The target is a halobacterial output domain-containing protein from Corynebacterium, possibly a single domain of it.

Target sequence: MTAEPTESSAELPASISGYSDEAKSDMAEDNLSEADIQGVLDAAHDGRAEVEFDDGHFELEFEDIDVDITPDGMVLEADR

Starting nanobody, numbered sequentially along the chain: QVKLQESGGGLVQPGGSLRLSCASSVPVSSLNKVGWYRQAPGKQRELVAGILKFGFTLYADSVKGRFTISRDDAKNTVFLQMNSLTTEDTAVYYCNAILKEGDDFYDYWGQGTQVTVSS

A model of the two together, with the target as the first chain:
Amino acid sequence: MTAEPTESSAELPASISGYSDEAKSDMAEDNLSEADIQGVLDAAHDGRAEVEFDDGHFELEFEDIDVDITPDGMVLEADR
Amino acid sequence: QVKLQESGGGLVQPGGSLRLSCASSVPVSSLNKVGWYRQAPGKQRELVAGILKFGFTLYADSVKGRFTISRDDAKNTVFLQMNSLTTEDTAVYYCNAILKEGDDFYDYWGQGTQVTVSS
């Protein structure tokens, strides 16, 4: 028997598959590059980011950058 | 300060299964991440699968659907169930753990266990 609830056993995306229109707008507004977003995902993979799962997506936080990303790798929002 | 001991490697035929274990000298629930990496001859070490402190998992695309990482907190052990193995999975498999102490992160590695998939 696994001990994790369904949301805590969710699988992080292996890579970024795309950026929503909102994410692109956020990134432009907050001066975030695709490399910055990749850095947050990399930190999550290494256990260095804060990771939560809510409403079908992950909320990642690393070094004052917040990223919302789906299990399929679609970046939904990003801000600094 | 964290010691990791891998076991479960060996020789297996294509299509077979193996289960790797990584025993930790500290509670695995206290580790920020436990992961399996592999290195085949002539290739760089690559991430295979990981499990984060709160149970979130990640997998390399090449192993999705075939490998499953899990954690048994009572046994302080992380497992990698490897199914539908192919010769491309032949490698030394390493257990890795990440521990946060204060503001610092520390990496720990096991010695590796050989997995050989061959007819």

All structures and changes in binding described here are computed, and none has been confirmed by measurement.

The first mutant carries Leu58Phe in the binder's CDR2 and is predicted to bind better than the starting design. Leucine lies against the target's His45, and phenylalanine keeps that contact while also reaching Leu12. The broader side chain may help by spanning the two, although some neighbouring contacts are lost, including a backbone hydrogen bond from the binder's Thr57 to the target's Ala10. This mutant becomes the working design.

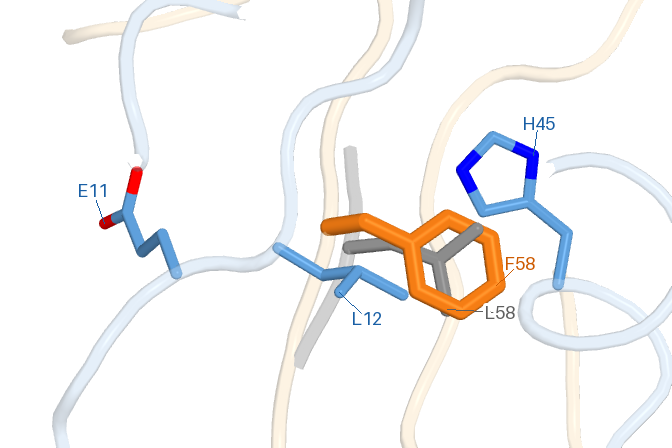
Leu58Phe beside the target's Glu11, Leu12 and His45, with the old side chain in gray, the new one in orange and target residues in blue. Throughout, dashed lines are the polar contacts of just the one model drawn; the text counts only contacts that most of the models share.

The binder bearing Asn32Leu + Gly55Asp + Phe58Ser + Ile98Tyr is predicted to hold the target far more weakly than the working design. Before the edits, Asn32 in CDR1 rests on the target's Gly47 and Phe58 on Leu12 and His45, while Gly55 and Ile98 only graze the surface. The mutant has no reliable modelled pose, so the loss cannot be traced to any one edit, and all are discarded.

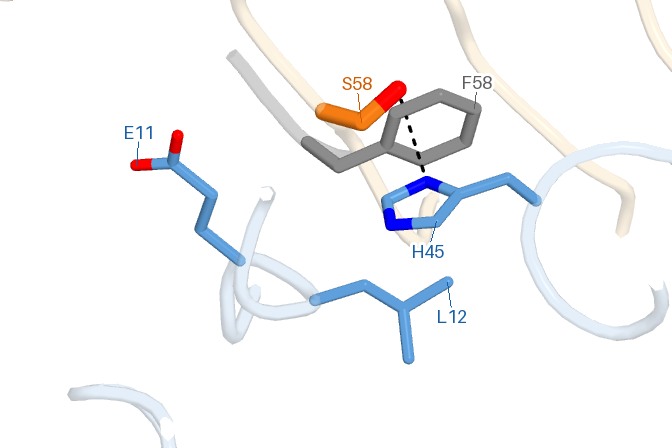
Phe58Ser with the target's Glu11, Leu12 and His45.

With Leu52Thr in CDR2, predicted binding weakens sharply. Leucine sits loosely among the target's Leu12, Ala44, His45, Gly47 and Val51, whereas threonine brushes only Ala44 and His45. The binder's Phe56 also trades its contact with the target's Phe53 for one with Leu12. A shorter, more polar side chain probably leaves this partly hydrophobic patch underfilled, and leucine stays.

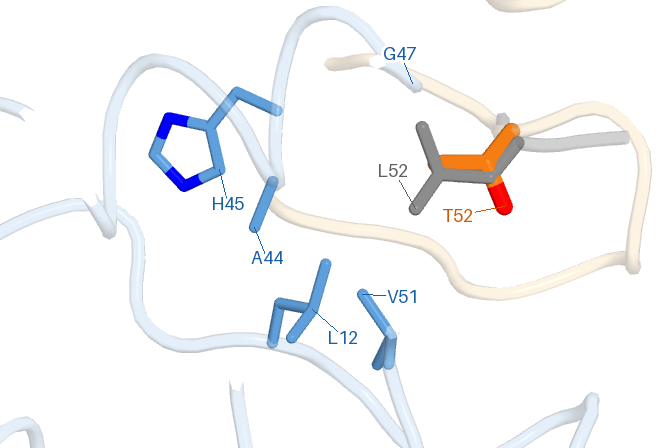
Leu52Thr among the target's Leu12, Ala44, His45, Gly47 and Val51.

Following Leu52Phe, the complex shows impaired binding in the prediction. The ring fits more closely than leucine against the target's Leu12, Ala44, His45 and Gly47, and new hydrogen bonds form nearby. However, the binder's Lys33 loses its salt bridge to the target's Asp46, and the binder's Phe58 comes away from Leu12. With these neighbours, the ring seems to cost more than it contributes, so the working design is unchanged.

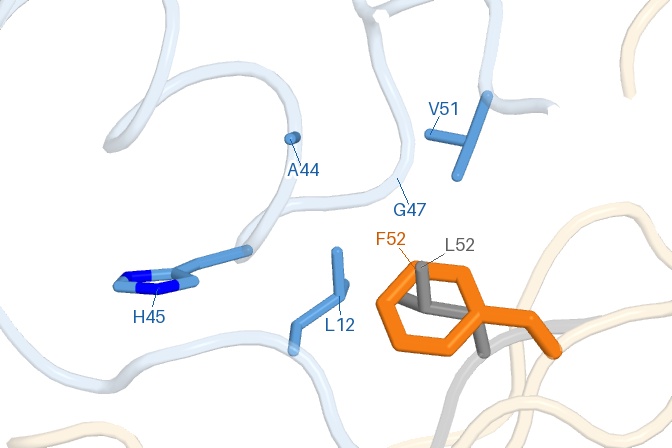
Leu52Phe among the target's Leu12, Ala44, His45, Gly47 and Val51.

Next to the working design, the Phe105Tyr mutant is expected to bind about equally well. Either ring at this CDR3 position lies against the target's Arg48, and the added hydroxyl finds no partner on the target. The edit is not adopted here.

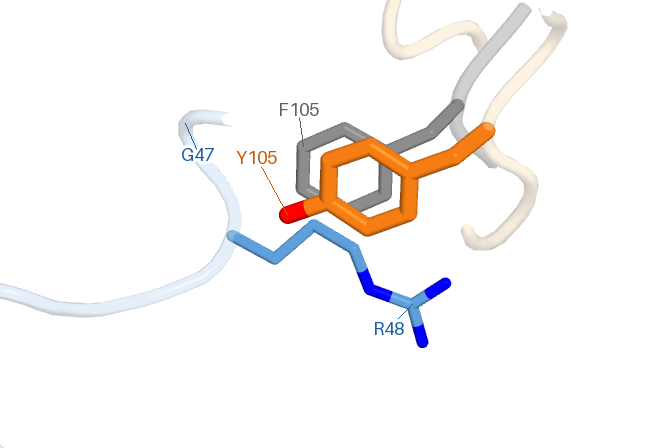
Phe105Tyr beside the target's Gly47 and Arg48.

The predicted outcome for Lys33His + Leu52Phe + Phe54Lys + Phe105Tyr, measured against the working design, is a gain. In CDR1, His33 gives up lysine's salt bridge to the target's Asp46 but still touches that residue, keeps the hydrogen bond to the His45 backbone and adds contact with Gly47. Phe52 settles against the target's Leu12, Gly47 and Val51. Lys54 replaces a ring that hardly met the target with a salt bridge to Glu52, a sensible pairing on so acidic a protein, while Tyr105 stays on Arg48.

The binder's framework joins in, with Tyr37 hydrogen-bonding to the target's Asp46 and Leu47 touching His45, and Thr57 regains its backbone bond to Ala10. Since Leu52Phe alone was unfavourable, its value appears to depend on its neighbours, but this mutant does not separate the contributions. All four edits enter the working design.

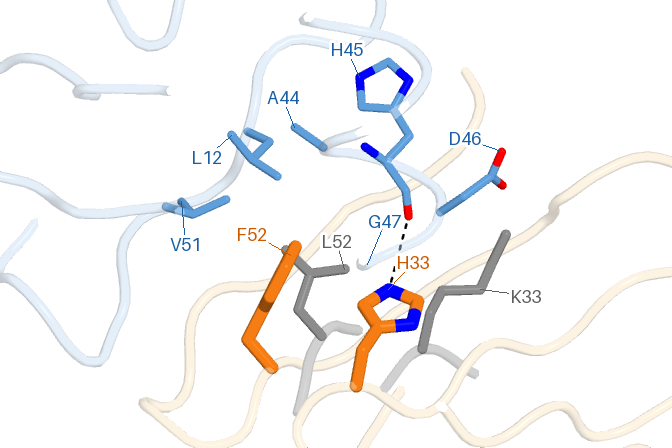
Lys33His and Leu52Phe with the target's Leu12, Ala44, His45, Asp46, Gly47 and Val51.

For the Phe56Tyr mutant, the prediction is tighter binding. This CDR2 ring lies on the target's strand residues Val51, Glu52, Phe53 and Phe58. Tyrosine preserves those contacts, exchanges Ala10 for Glu7 and adds a hydrogen bond to the backbone of Phe53, while the binder's Lys54 draws closer against Glu52. The likely benefit is a polar anchor gained without giving up the aromatic packing. The edit is carried forward.

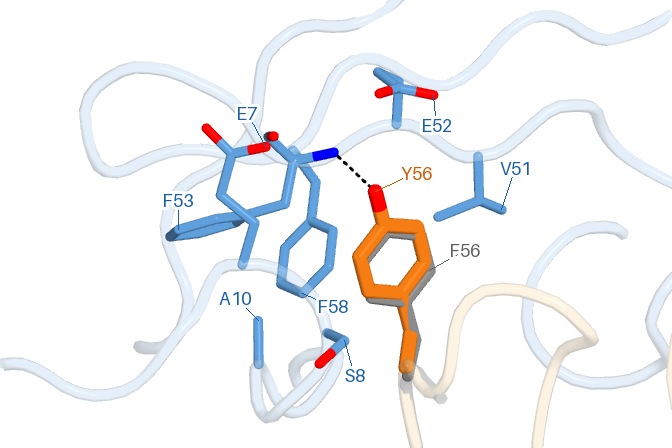
Phe56Tyr with the target's Glu7, Ser8, Ala10, Val51, Glu52, Phe53 and Phe58.

The binder bearing Gly55Asp is computed to bind far less well than the working design. Glycine at this CDR2 position just grazes the target's Ser8, and aspartate makes only glancing contact with Ser8, Ser9 and Ala10. Among other shifts, the binder's Phe52 leaves the target's Gly47 and its Asp107 loses a salt bridge to Arg48. The acid may be repelled by the negatively charged target, or the loop may need glycine's small size and flexibility. Glycine is retained.

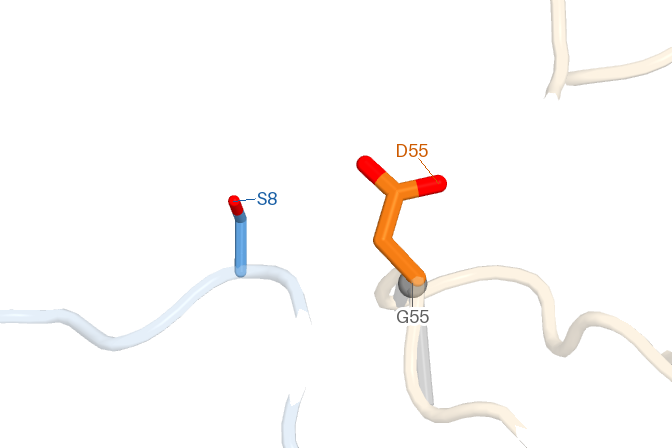
Gly55Asp near the target's Ser8.

With the reversion Phe52Leu, predicted binding falls steeply. The ring had covered the target's Leu12, Gly47 and Val51, and without it no dependable pose emerges. Leucine was preferred earlier, so the intervening edits seem to have made the interface reliant on the larger side chain. Phenylalanine stays.

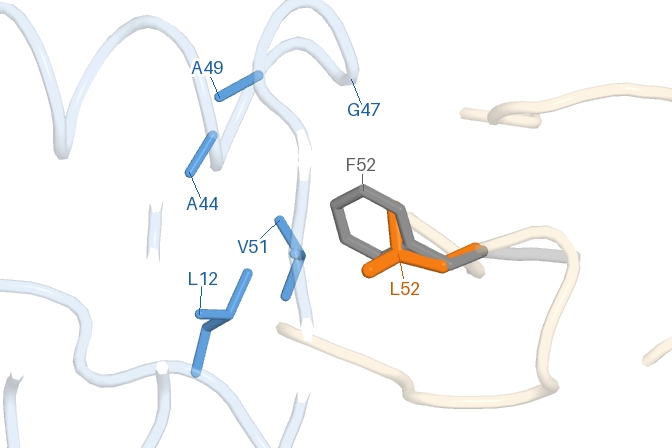
Phe52Leu, laid onto the earlier design's pose, with the target's Leu12, Ala44, Gly47, Ala49 and Val51.

Following Phe58Gly, modelled binding is essentially unchanged. The binder's ring by now rests on the target's Ala14 and His45, whereas glycine merely skims Leu12 and His45, and the binder's His33 loses contact with Asp46. The contacts do not explain why these losses cost so little, but the ring appears dispensable in this setting. With no gain, the edit is set aside.

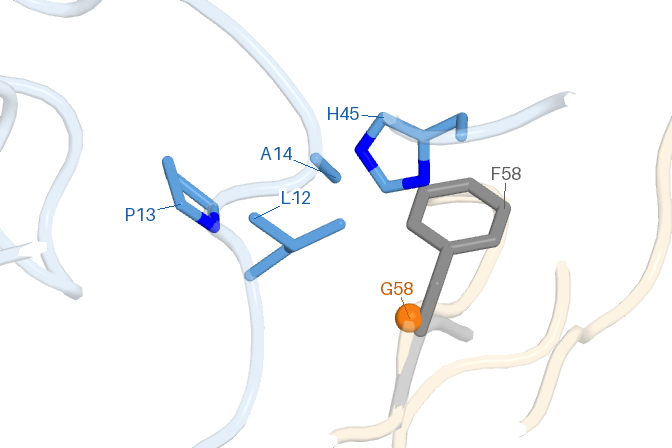
Phe58Gly with the target's Leu12, Pro13, Ala14 and His45.

Compared with the working design, the His33Asp + Phe52Trp + Gly55Thr + Ile98Asn mutant is predicted to bind far worse. The binder's His33, Phe52 and Ile98 all converge on the target's Gly47, and no credible pose survives the changes. An acid beside the target's Asp46, an oversized ring at position 52 and the loss of glycine at 55 are all plausible causes, but they cannot be told apart. None of the edits is kept.

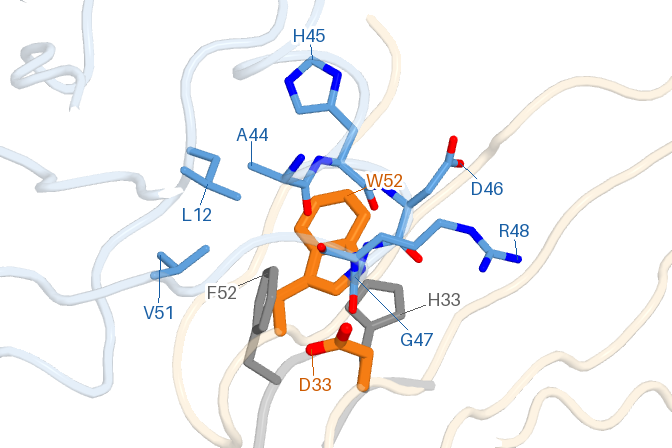
Phe52Trp and His33Asp, laid onto the earlier design's pose, with the target's Leu12, Ala44, His45, Asp46, Gly47, Arg48 and Val51.

The computed outcome for Gly55Glu is a large loss relative to the working design. Where glycine grazed the target's Ser8, glutamate only brushes Ser8 and Ala10, and the binder's Lys54 no longer nestles against Glu52. Both acids thus bring charge and bulk without finding a partner, though which property matters more remains open. The edit is rejected.

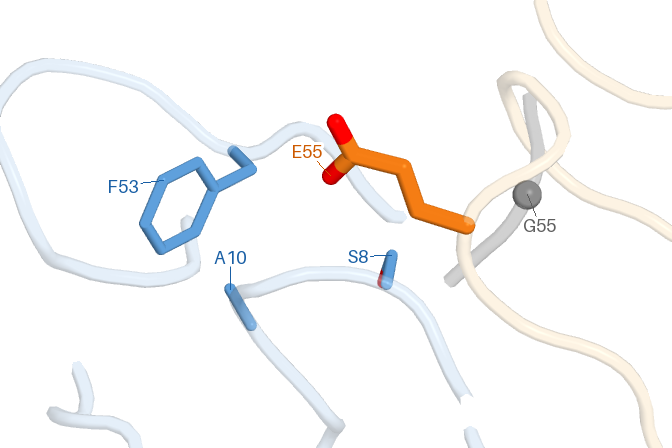
Gly55Glu near the target's Ser8, Ala10 and Phe53.

The Phe52Tyr mutant is predicted to bind about as well as the working design. Tyrosine keeps the target's Gly47 and Val51, leaves Leu12 for Ala44 and hydrogen-bonds to the Ala44 backbone. The binder's Tyr105 gains a hydrogen bond to Glu50, but its His33 loses both the bond to His45 and the contact with Asp46. These changes appear to cancel, and phenylalanine remains.

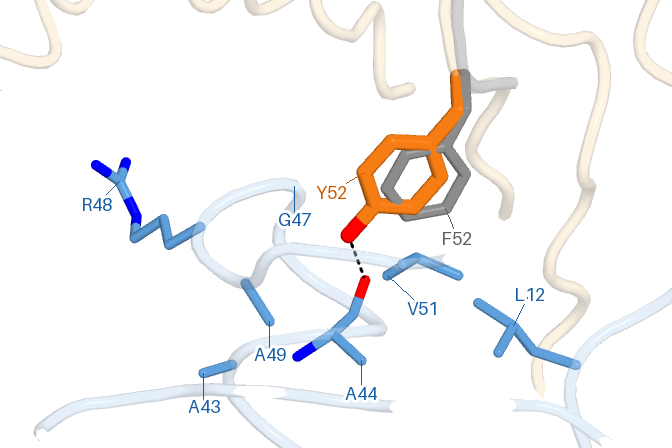
Phe52Tyr with the target's Leu12, Ala43, Ala44, Gly47, Arg48, Ala49 and Val51.

The binder bearing Asp107Gly in CDR3 is expected to hold the target about as firmly as the working design. The salt bridge to the target's Arg48 disappears, leaving only a faint contact, but the binder's Ile98 now lies against that arginine. This may compensate, or the bridge may contribute little. The edit is not carried forward.

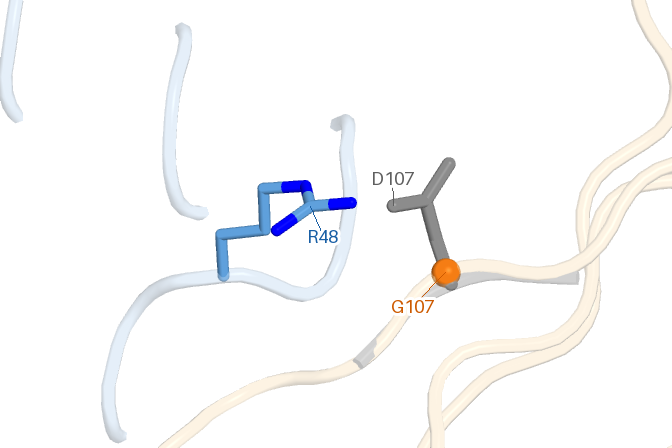
Asp107Gly beside the target's Arg48.

With Asp107Leu, predicted binding weakens greatly. The same salt bridge to the target's Arg48 is removed, and this time the complex cannot be modelled with confidence. Because glycine is tolerated, the missing charge alone is an unlikely cause; a bulky hydrophobic group may fit poorly beside the arginine or disturb CDR3. Aspartate stays.

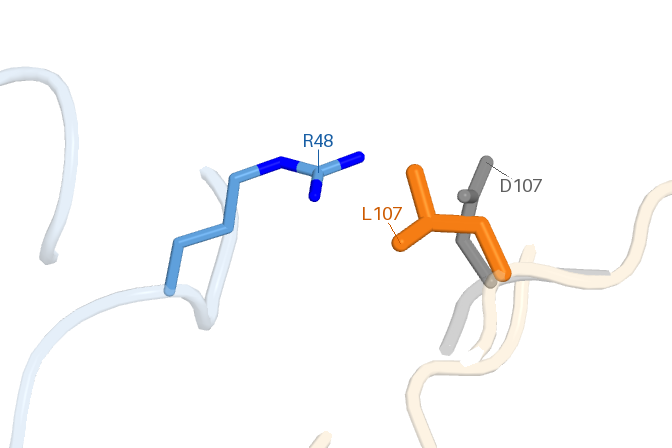
Asp107Leu, laid onto the earlier design's pose, beside the target's Arg48.

Following the reversion Phe58Leu, the modelled complex shows weaker binding. Leucine makes no lasting contact where the ring met the target's Ala14 and His45, and the pose shifts. The binder's Asn32 and Tyr56 find new hydrogen bonds to the target backbone, but His33 and Tyr37 lose theirs to His45 and Asp46. Since glycine is tolerated here, the trouble may be that leucine favours a different seating, more than that the ring is missing. The edit is dropped.

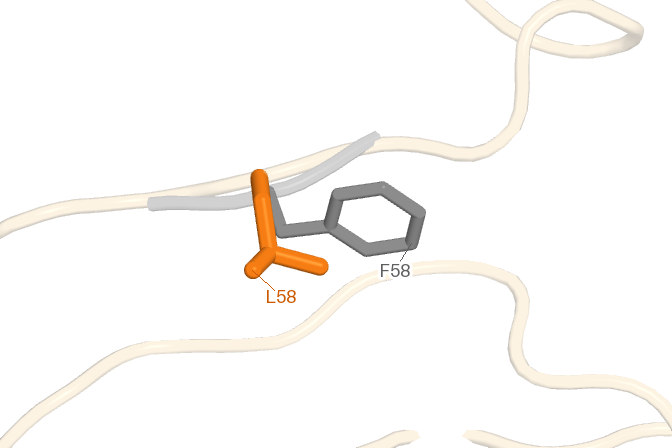
Phe58Leu, with the old binder laid onto the new pose and no target residue close enough to be drawn.

Next to the working design, the Leu31Phe + His33Arg + Tyr56Phe + Lys100Glu mutant is predicted to bind much more weakly. The binder's position 31 makes no stable contact either way, and Arg33 reproduces the contacts of histidine. Phe56 lacks the hydrogen bond to the target's Phe53, while Glu100 in CDR3 abolishes a salt bridge to Glu50 and puts a like charge in its place. The binder's Phe52 also slips off Gly47 and Val51. The lost polar interactions are reasonable suspects, but no edit is isolated and none is kept.

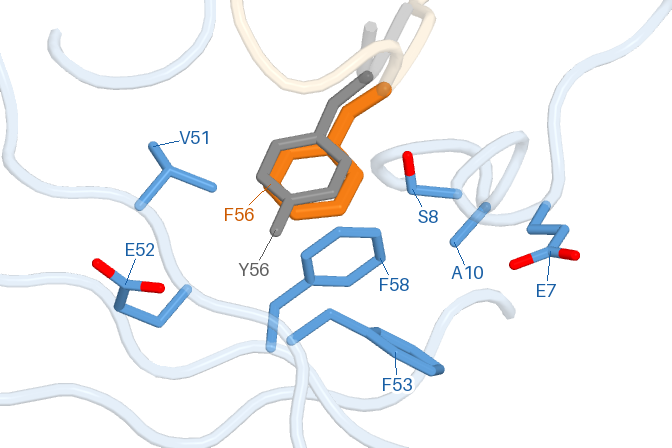
Tyr56Phe with the target's Glu7, Ser8, Ala10, Val51, Glu52, Phe53 and Phe58.

The best design overall is therefore the working design reached with Phe56Tyr, which differs from the start by Lys33His + Leu52Phe + Phe54Lys + Phe56Tyr + Leu58Phe + Phe105Tyr. It is predicted to bind far better than the starting nanobody, with a confidently modelled interface.

Final sequence: QVKLQESGGGLVQPGGSLRLSCASSVPVSSLNHVGWYRQAPGKQRELVAGIFKKGYTFYADSVKGRFTISRDDAKNTVFLQMNSLTTEDTAVYYCNAILKEGDDYYDYWGQGTQVTVSS

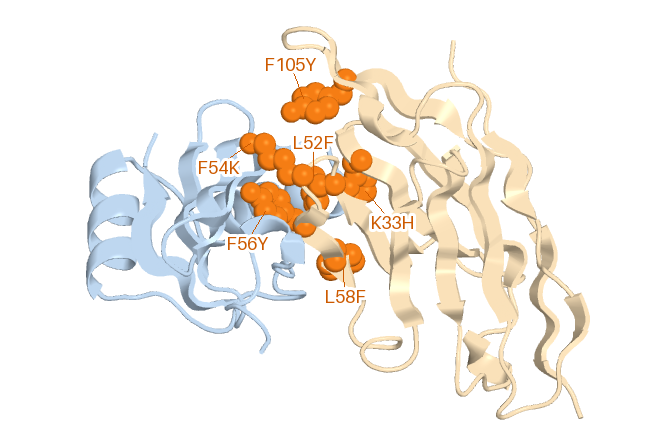
The whole final complex, with the target in pale blue, the binder in pale orange and the side chains that differ from the start as orange spheres.

For this target, the predictions favour an interface led by aromatic residues in CDR2. The binder's position 56 does best with tyrosine, which covers the target's Val51 to Phe53 and bonds to the backbone there. Once the neighbouring edits are present, position 52 needs phenylalanine or tyrosine over the target's Gly47 and Val51. At position 58, phenylalanine is preferred to leucine, although glycine is tolerated.

Around these rings, the favoured design sets His33 and Tyr37 against the target's His45 and Asp46, and Thr57 along the backbone of Ala10 and Leu12. Its Lys54, Lys64 and Lys100 pair with the target's Glu52, Glu11 and Glu50 respectively, though none of these pairings is tested alone. Near the target's Arg48, either phenylalanine or tyrosine serves at position 105, and aspartate or glycine at 107. The predictions argue against acids in place of Gly55, smaller side chains at position 52, and leucine at 58 or 107.